The starting design is an 87-residue minibinder set against a bacterial acyl-CoA thioesterase.

Target sequence: MDDGRADQTAEAEGKAAHGPAHRARSEQSATDGQPGPRGELELRTVAMPADTNPAGDIFGGWIMSLMDLAAGMAASAAAKGRVATAAVSRLEFLAPVKVGDVVCCYAAIDRIGRSSITLGVEAWVLRRGREDRFRVTAAEFVLVAVDAAGRPRPVMTT

Starting binder: GFEKLESIVEKMKLESLEILLAVIEEDHDDGTVPPEPVYISIGPDYFSAYSETAKQAAELKTDKEKKEFLKRLIPLLKKLIAEKKAS

Predicted structure:
């Protein structure tokens, strides 16, 4: 099995390739039956040593901050203006993130209310030695479109 | 109970009340209630109110109970907003 090409230098070539067909079924179903991320890629960055806690693990709060940025980018584009994060819930830490991982955050808008935008946000990683990216964190975000005074305003899609 | 939530929302700033109403009013027609949050960036008065709302809602078992809960909360928030605007 040759994984040297999976760490390629071009971002556009991050396509996954799967190995043997006899992997445990629990591993394949752990991705919720989906072969890839749901939603649009909003940001990509590398987990660095500065993002670790004292035990050397990548801090979950750092992952959450990236997901919040991704949600904000998607929601502010839809609202054409300022948004505020009203709630983050249904948080699942599915796998640890390691230093050197390329963290990719995807956001999918699930609902637009009068002032609110509900999104599913997923963090996926590309890891050296692996051919495919895999999901590490998922959460639900509710953002509210706000005016300059921070008060709710209608979401406008024009 | 609900009296705890009342005391929390009565102390909230106008802007925080407006955001809370905007979020929960979107949910009331189908009995959807806010899930318990892990992160909120609006402010501490909003965090307390949203968290208590989600906590009390999580104890409810039926859509009818959830709708009745929201039917109590939404008018209270509207009343408080109107009072703060008149001040």
């Amino acid at each position: 099995m040759d994984d040297g090409r999976a760490d390629q230098t071009a971002e556009a070539e991050g396509k996954a390739a799967h190995g043997p067909a006899h992997r445990a079924r629990s591993e394949q179903s752990a991705t919720d039956g989906q072969p890839g991320p749901r939603g649009e890629l909003e940001l990509r960055t590398v987990a660095m040593p500065a993002d670790t806690n004292p035990a050397g693990d990548i801090f979950g709060g750092w992952i959450m901050s990236l997901m919040d940025l991704a949600a904000g980018m998607a929601a502010s584009a839809a609202a054409k203006g300022r948004v505020a994060t009203a709630a983050v819930s249904r948080l699942e830490f599915l796998a640890p993130v390691k230093v050197g991982d390329v963290v990719c955050c995807y956001a999918a808008i699930d609902r637009i209310g009068r002032s609110s935008i509900t999104l599913g946000v997923e963090a996926w990683v590309l890891r050296r030695g692996r051919e495919d990216r895999f999901r590490v964190t998922a959460a639900e975000f509710v953002l509210v479109a706000v005016d300059a005074a921070g008060r709710p305003r209608p979401v406008m899609t024009t | 109970g609900f009296e705890k939530l009342e005391s929390i929302v009565e102390k909230m700033k106008l802007e925080s009340l407006e955001i809370l109403l905007a979020v929960i009013e979107e949910d009331h027609d189908d009995g959807t209630v806010p899930p318990e949050p892990v992160y909120i960036s609006i402010g501490p008065d909003y965090f307390s109110a949203y968290s208590e709302t989600a906590k009390q809602a999580a104890e409810l078992k039926t859509d009818k109970e959830k709708k009745e809960f929201l039917k109590r909360l939404i008018p209270l928030l509207k009343k408080l907003i109107a009072e703060k605007k008149a001040s």

The binder's second helix lies across the target's P152 and V142 and reaches its loop at G113 and R114. A binder loop, from P35 to I42, follows the target's strand around T85 to S89, pairing with it through backbone hydrogen bonds. From the binder's third helix, Y46 and Y50 rest on the target's A86 and A87.

All structures here are computed, and every effect on binding is a judgment drawn from a model's rating of the interface, with nothing measured. Each round makes replacements in the baseline, the best binder so far, and is compared with it.

Round one changes A to W at position 22 and is predicted to be deleterious. The alanine, in the second helix, sits against the target's P152, whereas with tryptophan the model cannot place the binder reliably. The large ring probably lacks room.

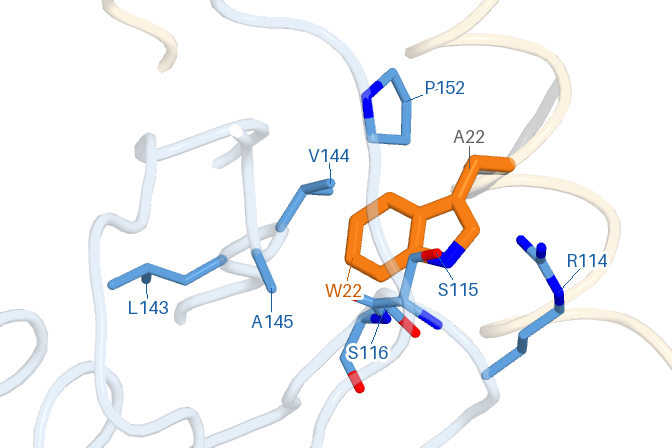
A to W at position 22, overlaid on the baseline pose near the target's V144 and P152, with the old side chain gray, the new one orange and target residues blue. Only one of the repeated predictions is pictured each time, with dashes for its possible hydrogen bonds; the text goes by what most predictions agree on, which may be fewer bonds.

Round two pairs A to L at position 22 with E to K at position 26, and comes out behind in the prediction. In the baseline, the binder's E26 hydrogen bonds to the backbone of the target's R114; the variant has no trustworthy pose. Leucine may crowd the target's P152, or lysine may be repelled by nearby arginines.

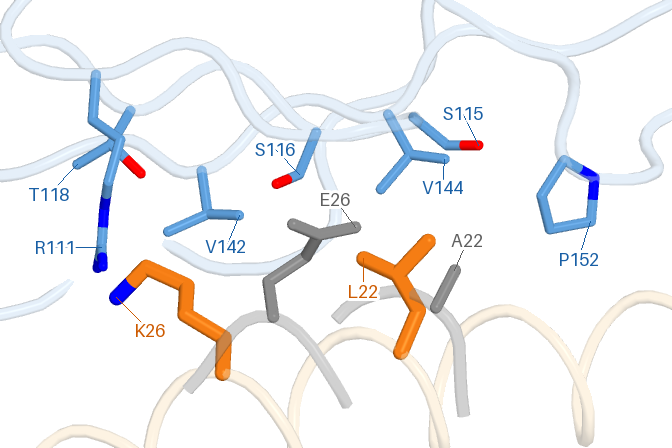
A to L at position 22 and E to K at position 26, with the target's R111, S116 and P152.

With E to M at position 36 and P to M at position 37, round three is less likely to bind, by the model. Both original loop residues only graze the target's V88 and S89, and the variant's placement is uncertain, so contacts explain little. Losing a rigid proline might loosen the loop.

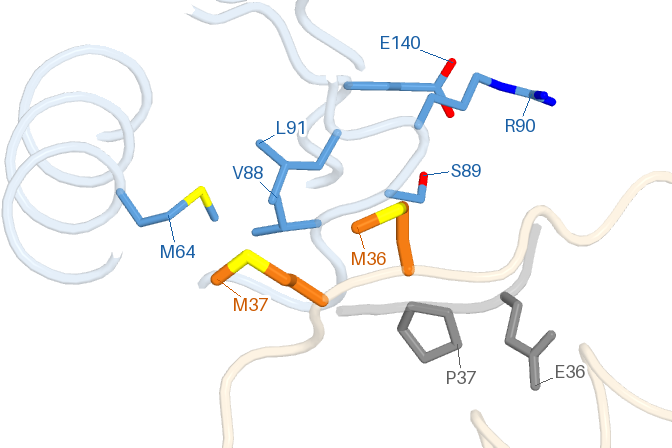
E to M at position 36 and P to M at position 37, overlaid on the baseline pose beside the target's V88 and S89.

Round four, D to F at position 27, is computed to be strongly favorable and becomes the baseline. The aspartate formed a salt bridge with the target's R111, while phenylalanine only brushes R111 and V142. The binder's D30, a helical turn along, takes up the bridge. A nonpolar side chain may suit the edge of the target's V142 better, though such light contact hardly explains so large a gain.

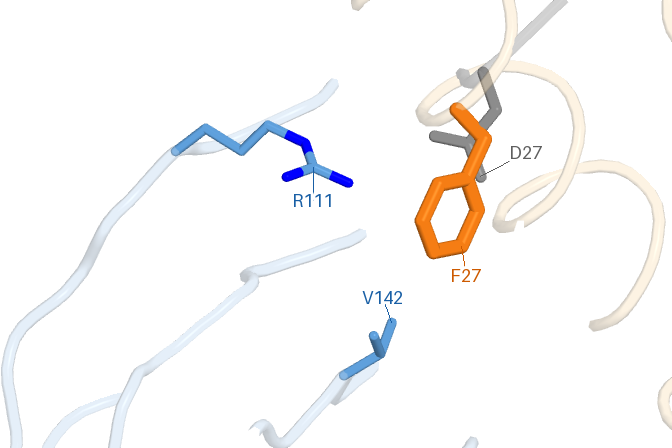
D to F at position 27, with the target's R111 and V142.

Round five combines P to T at position 37 with Y to T at position 39 and falls far behind in the prediction. The binder's Y39 lay against the target's T85 and V88, pairing with the V88 backbone, but the variant cannot be positioned with confidence. Proline loss is again a suspect, although neither replacement is tested alone.

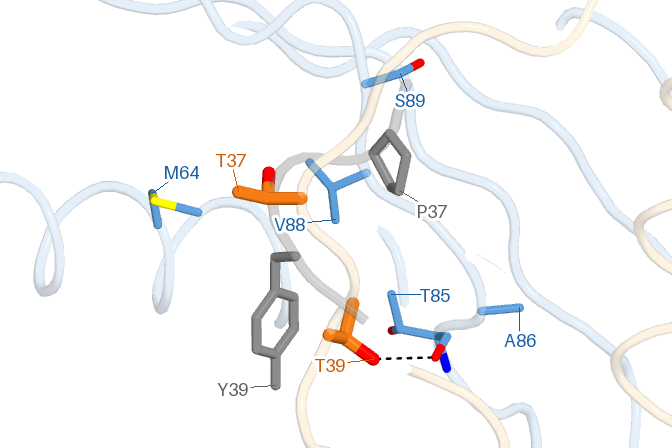
P to T at position 37 and Y to T at position 39, near the target's T85, V88 and S89.

In round six, Y to W at position 46 is predicted to be very harmful. This third-helix tyrosine rests on the target's A86 and hydrogen bonds to its backbone. Tryptophan leaves no dependable pose, perhaps because its wider ring, which lacks the hydroxyl, fits poorly against the strand.

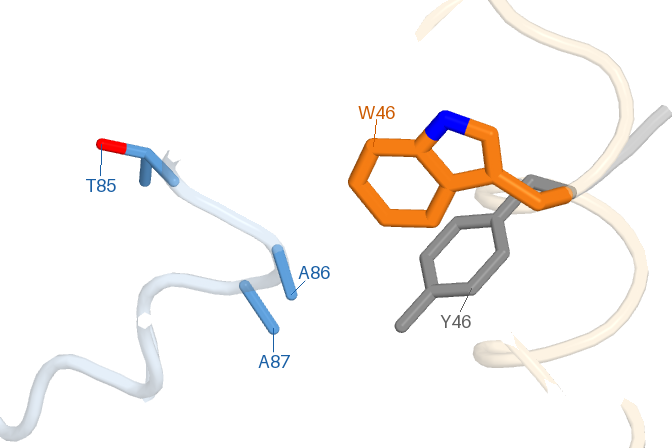
Y to W at position 46, beside the target's T85, A86 and A87.

Round seven tries A to M at position 22, which is computed to be strongly unfavorable. Alanine's contact with the target's P152 again gives way to an uncertain placement. Since even flexible methionine fares badly, the helix probably runs too close to the target here for a large side chain.

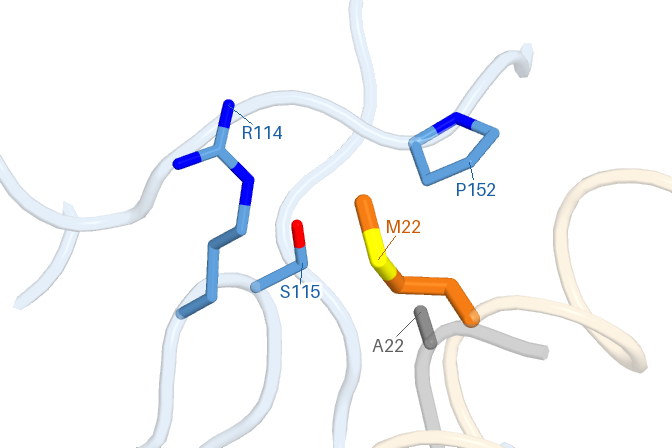
A to M at position 22, with the target's R114, S115 and P152.

E to D at position 26 puts round eight far ahead in the prediction, making it the baseline. The glutamate had been bridging to the target's R111 and touching G113 and S116. Aspartate instead nestles against G113 and R114, hydrogen bonding to the backbone of R114, S115 and S116 and to the S116 side chain. Being one carbon shorter seems to put the carboxylate where the target loop's amides can cradle it. Elsewhere, the binder's I42 eases off the target's A86.

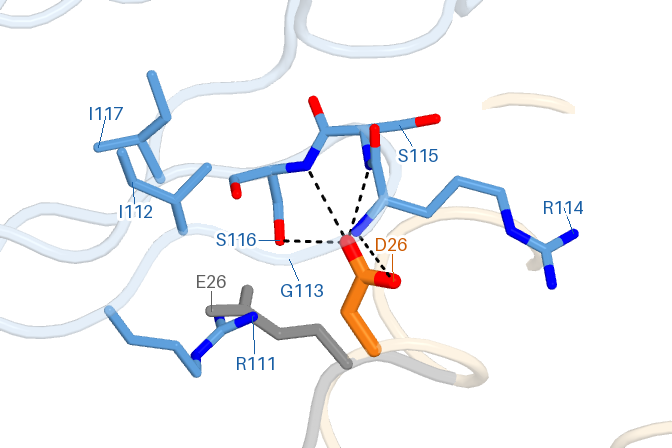
E to D at position 26, with the target's segment from R111 to I117.

Round nine makes the same replacement in the loop, E to D at position 36, and is predicted to be neutral, so the baseline stays. Either residue hydrogen bonds to the target's S89 through its own backbone, which would explain why side chain length matters little.

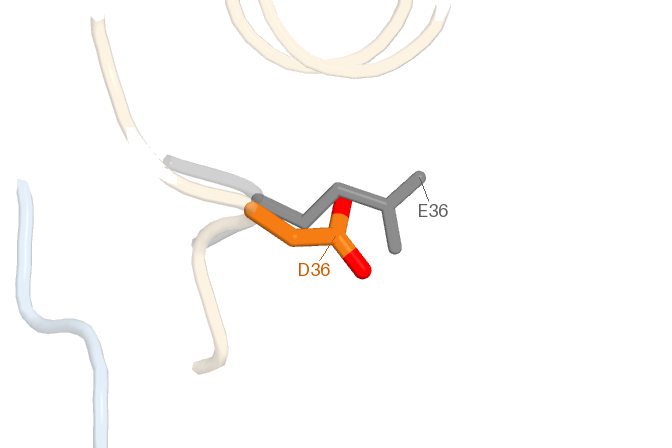
E to D at position 36, with no target residue near enough to show.

Round ten, D to R at position 30 plus I to P at position 42, is much less likely to bind, by the model. Arginine keeps the contact with the target's R111 and adds a hydrogen bond to T118, but brings positive charges together. Proline, like the isoleucine, only skims the target's strand. The second helix gains some packing elsewhere, yet its D26 loses contact with the target's G113 and R114. Charge repulsion or a constrained loop backbone could be responsible.

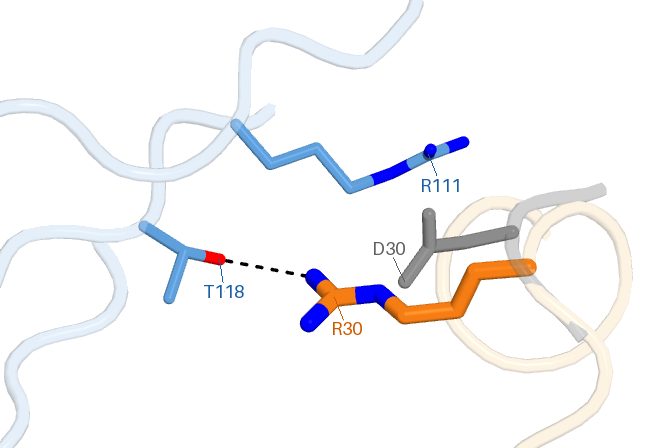
D to R at position 30, with the target's R111 and T118.

Round eleven brings P to D at position 35 and I to S at position 40, a pair predicted to be beneficial and carried forward. The proline lay against the target's S89 and R90. Aspartate adds a salt bridge to R90 and a backbone hydrogen bond to S89, despite sitting near the target's negative E140. Serine trades isoleucine's packing against A86 and A87 for hydrogen bonds to the target's backbone at T85 and A86.

The binder's Y39 and S41 also engage the target's T85, and the binder's V23 meets the target's V144. Polar contacts appear to seat the loop better, though neither replacement can take sole credit.

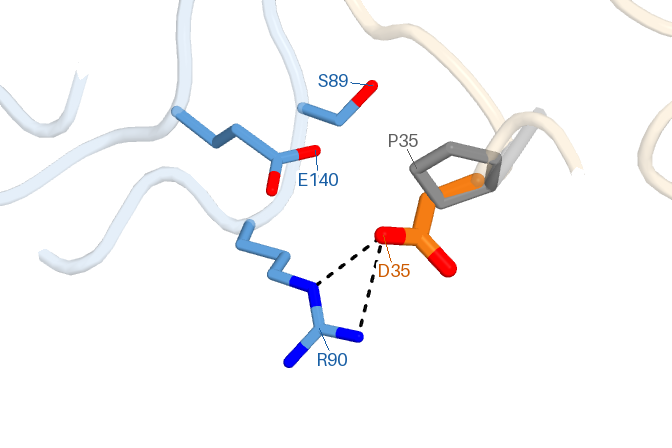
P to D at position 35, with the target's S89, R90 and E140.

In round twelve, S to T at position 40 comes out level in the prediction and is not kept. Threonine also carries a hydroxyl and preserves the bonds to the target's T85 and A86, which probably accounts for the tie. The binder's V23 slips off the target's V144 at no evident cost.

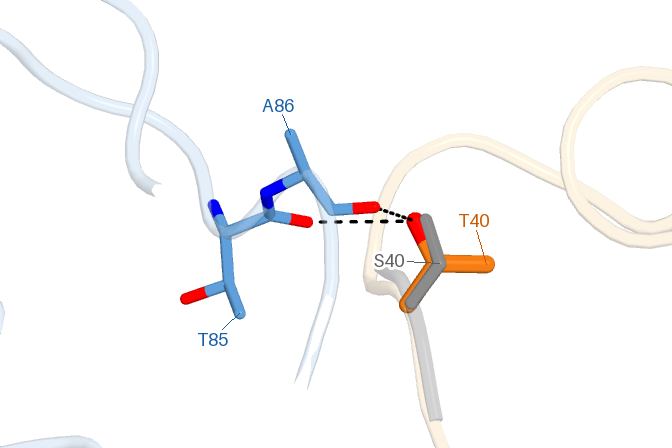
S to T at position 40, beside the target's T85 and A86.

Round thirteen, Y to I at position 39, is predicted to be harmless and leaves the baseline unchanged. Isoleucine retains both packing and backbone pairing with the target's V88. Contact with the target's T85 disappears here and at the binder's S40, apparently without much consequence.

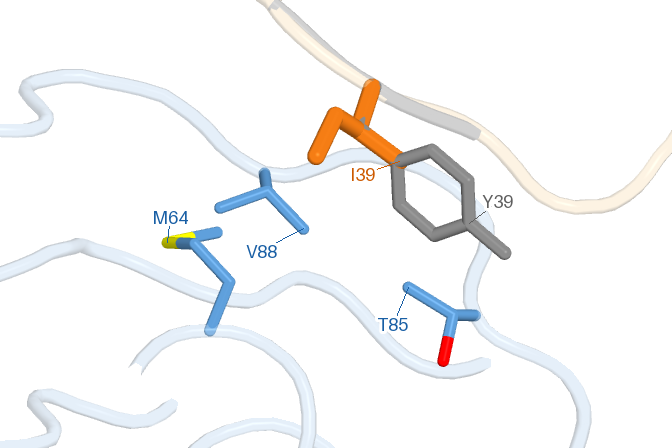
Y to I at position 39, with the target's M64, T85 and V88.

Round fourteen joins D to L at position 35 with S to M at position 40 and is predicted to be strongly deleterious. Leucine gives up the salt bridge to the target's R90 and finds no lasting partner, while methionine replaces serine's hydrogen bonds with a glancing touch on the target's A86. The binder's S41 and V23 also lose, respectively, backbone pairing with T85 and contact with V144. The lost polar bonds are a plausible cause, though the two effects cannot be separated.

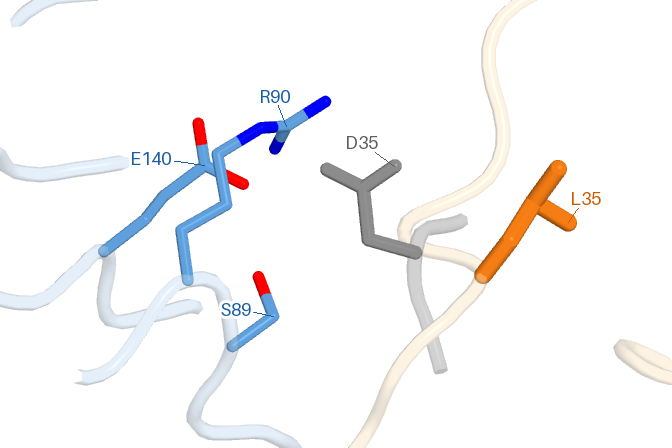
D to L at position 35, with the target's S89, R90 and E140.

Y to G at position 39, in round fifteen, is computed to be neutral, and tyrosine stays. Glycine has no side chain to pack, and the binder's E36 loses its bond to the target's S89, but backbone pairing with the target's V88 survives. The backbone seems to be what counts here, which suggests that losing P37 was the greater problem in round five, albeit on a different baseline.

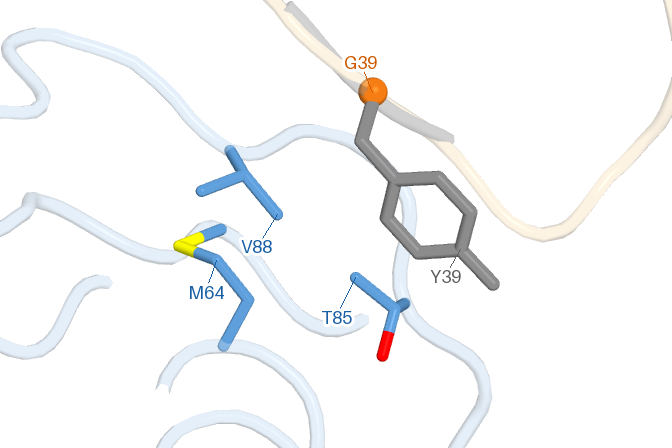
Y to G at position 39, near the target's M64, T85 and V88.

The best design overall is that of round eleven, far ahead of the start in the prediction. It carries E to D at position 26, D to F at position 27, P to D at position 35 and I to S at position 40.

Final binder: GFEKLESIVEKMKLESLEILLAVIEDFHDDGTVPDEPVYSSIGPDYFSAYSETAKQAAELKTDKEKKEFLKRLIPLLKKLIAEKKAS

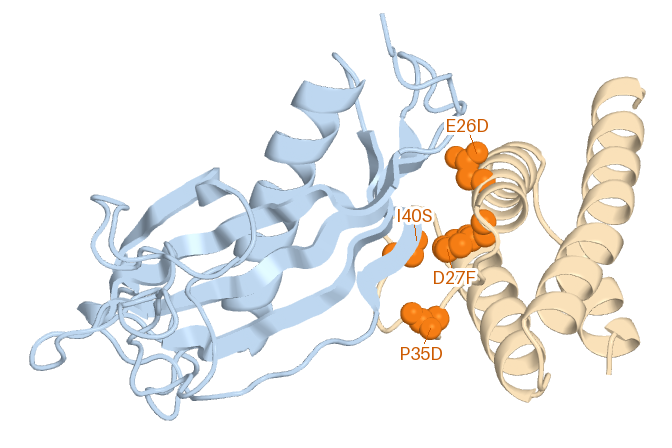
The whole final complex, with the target pale blue, the binder pale orange and side chains that differ from the start as orange spheres.

On the binder's second helix, the predictions favor a small alanine at 22 against the target's P152, a short aspartate at 26 to engage the target's backbone from R114 to S116, and phenylalanine over aspartate at 27. In the binder's loop, they favor backbone pairing with the target's T85 and V88, along with the combination of aspartate at 35, facing the target's R90, and a small hydroxyl side chain at 40. Position 39 is tolerant, 36 accepts either acid, and 46 prefers tyrosine to tryptophan.

The predictions argue most clearly against bulk at 22. On evidence from paired replacements only, they also discourage positive charge at 26 or 30, removing the proline at 37, adding one at 42, and putting large nonpolar side chains at both 35 and 40.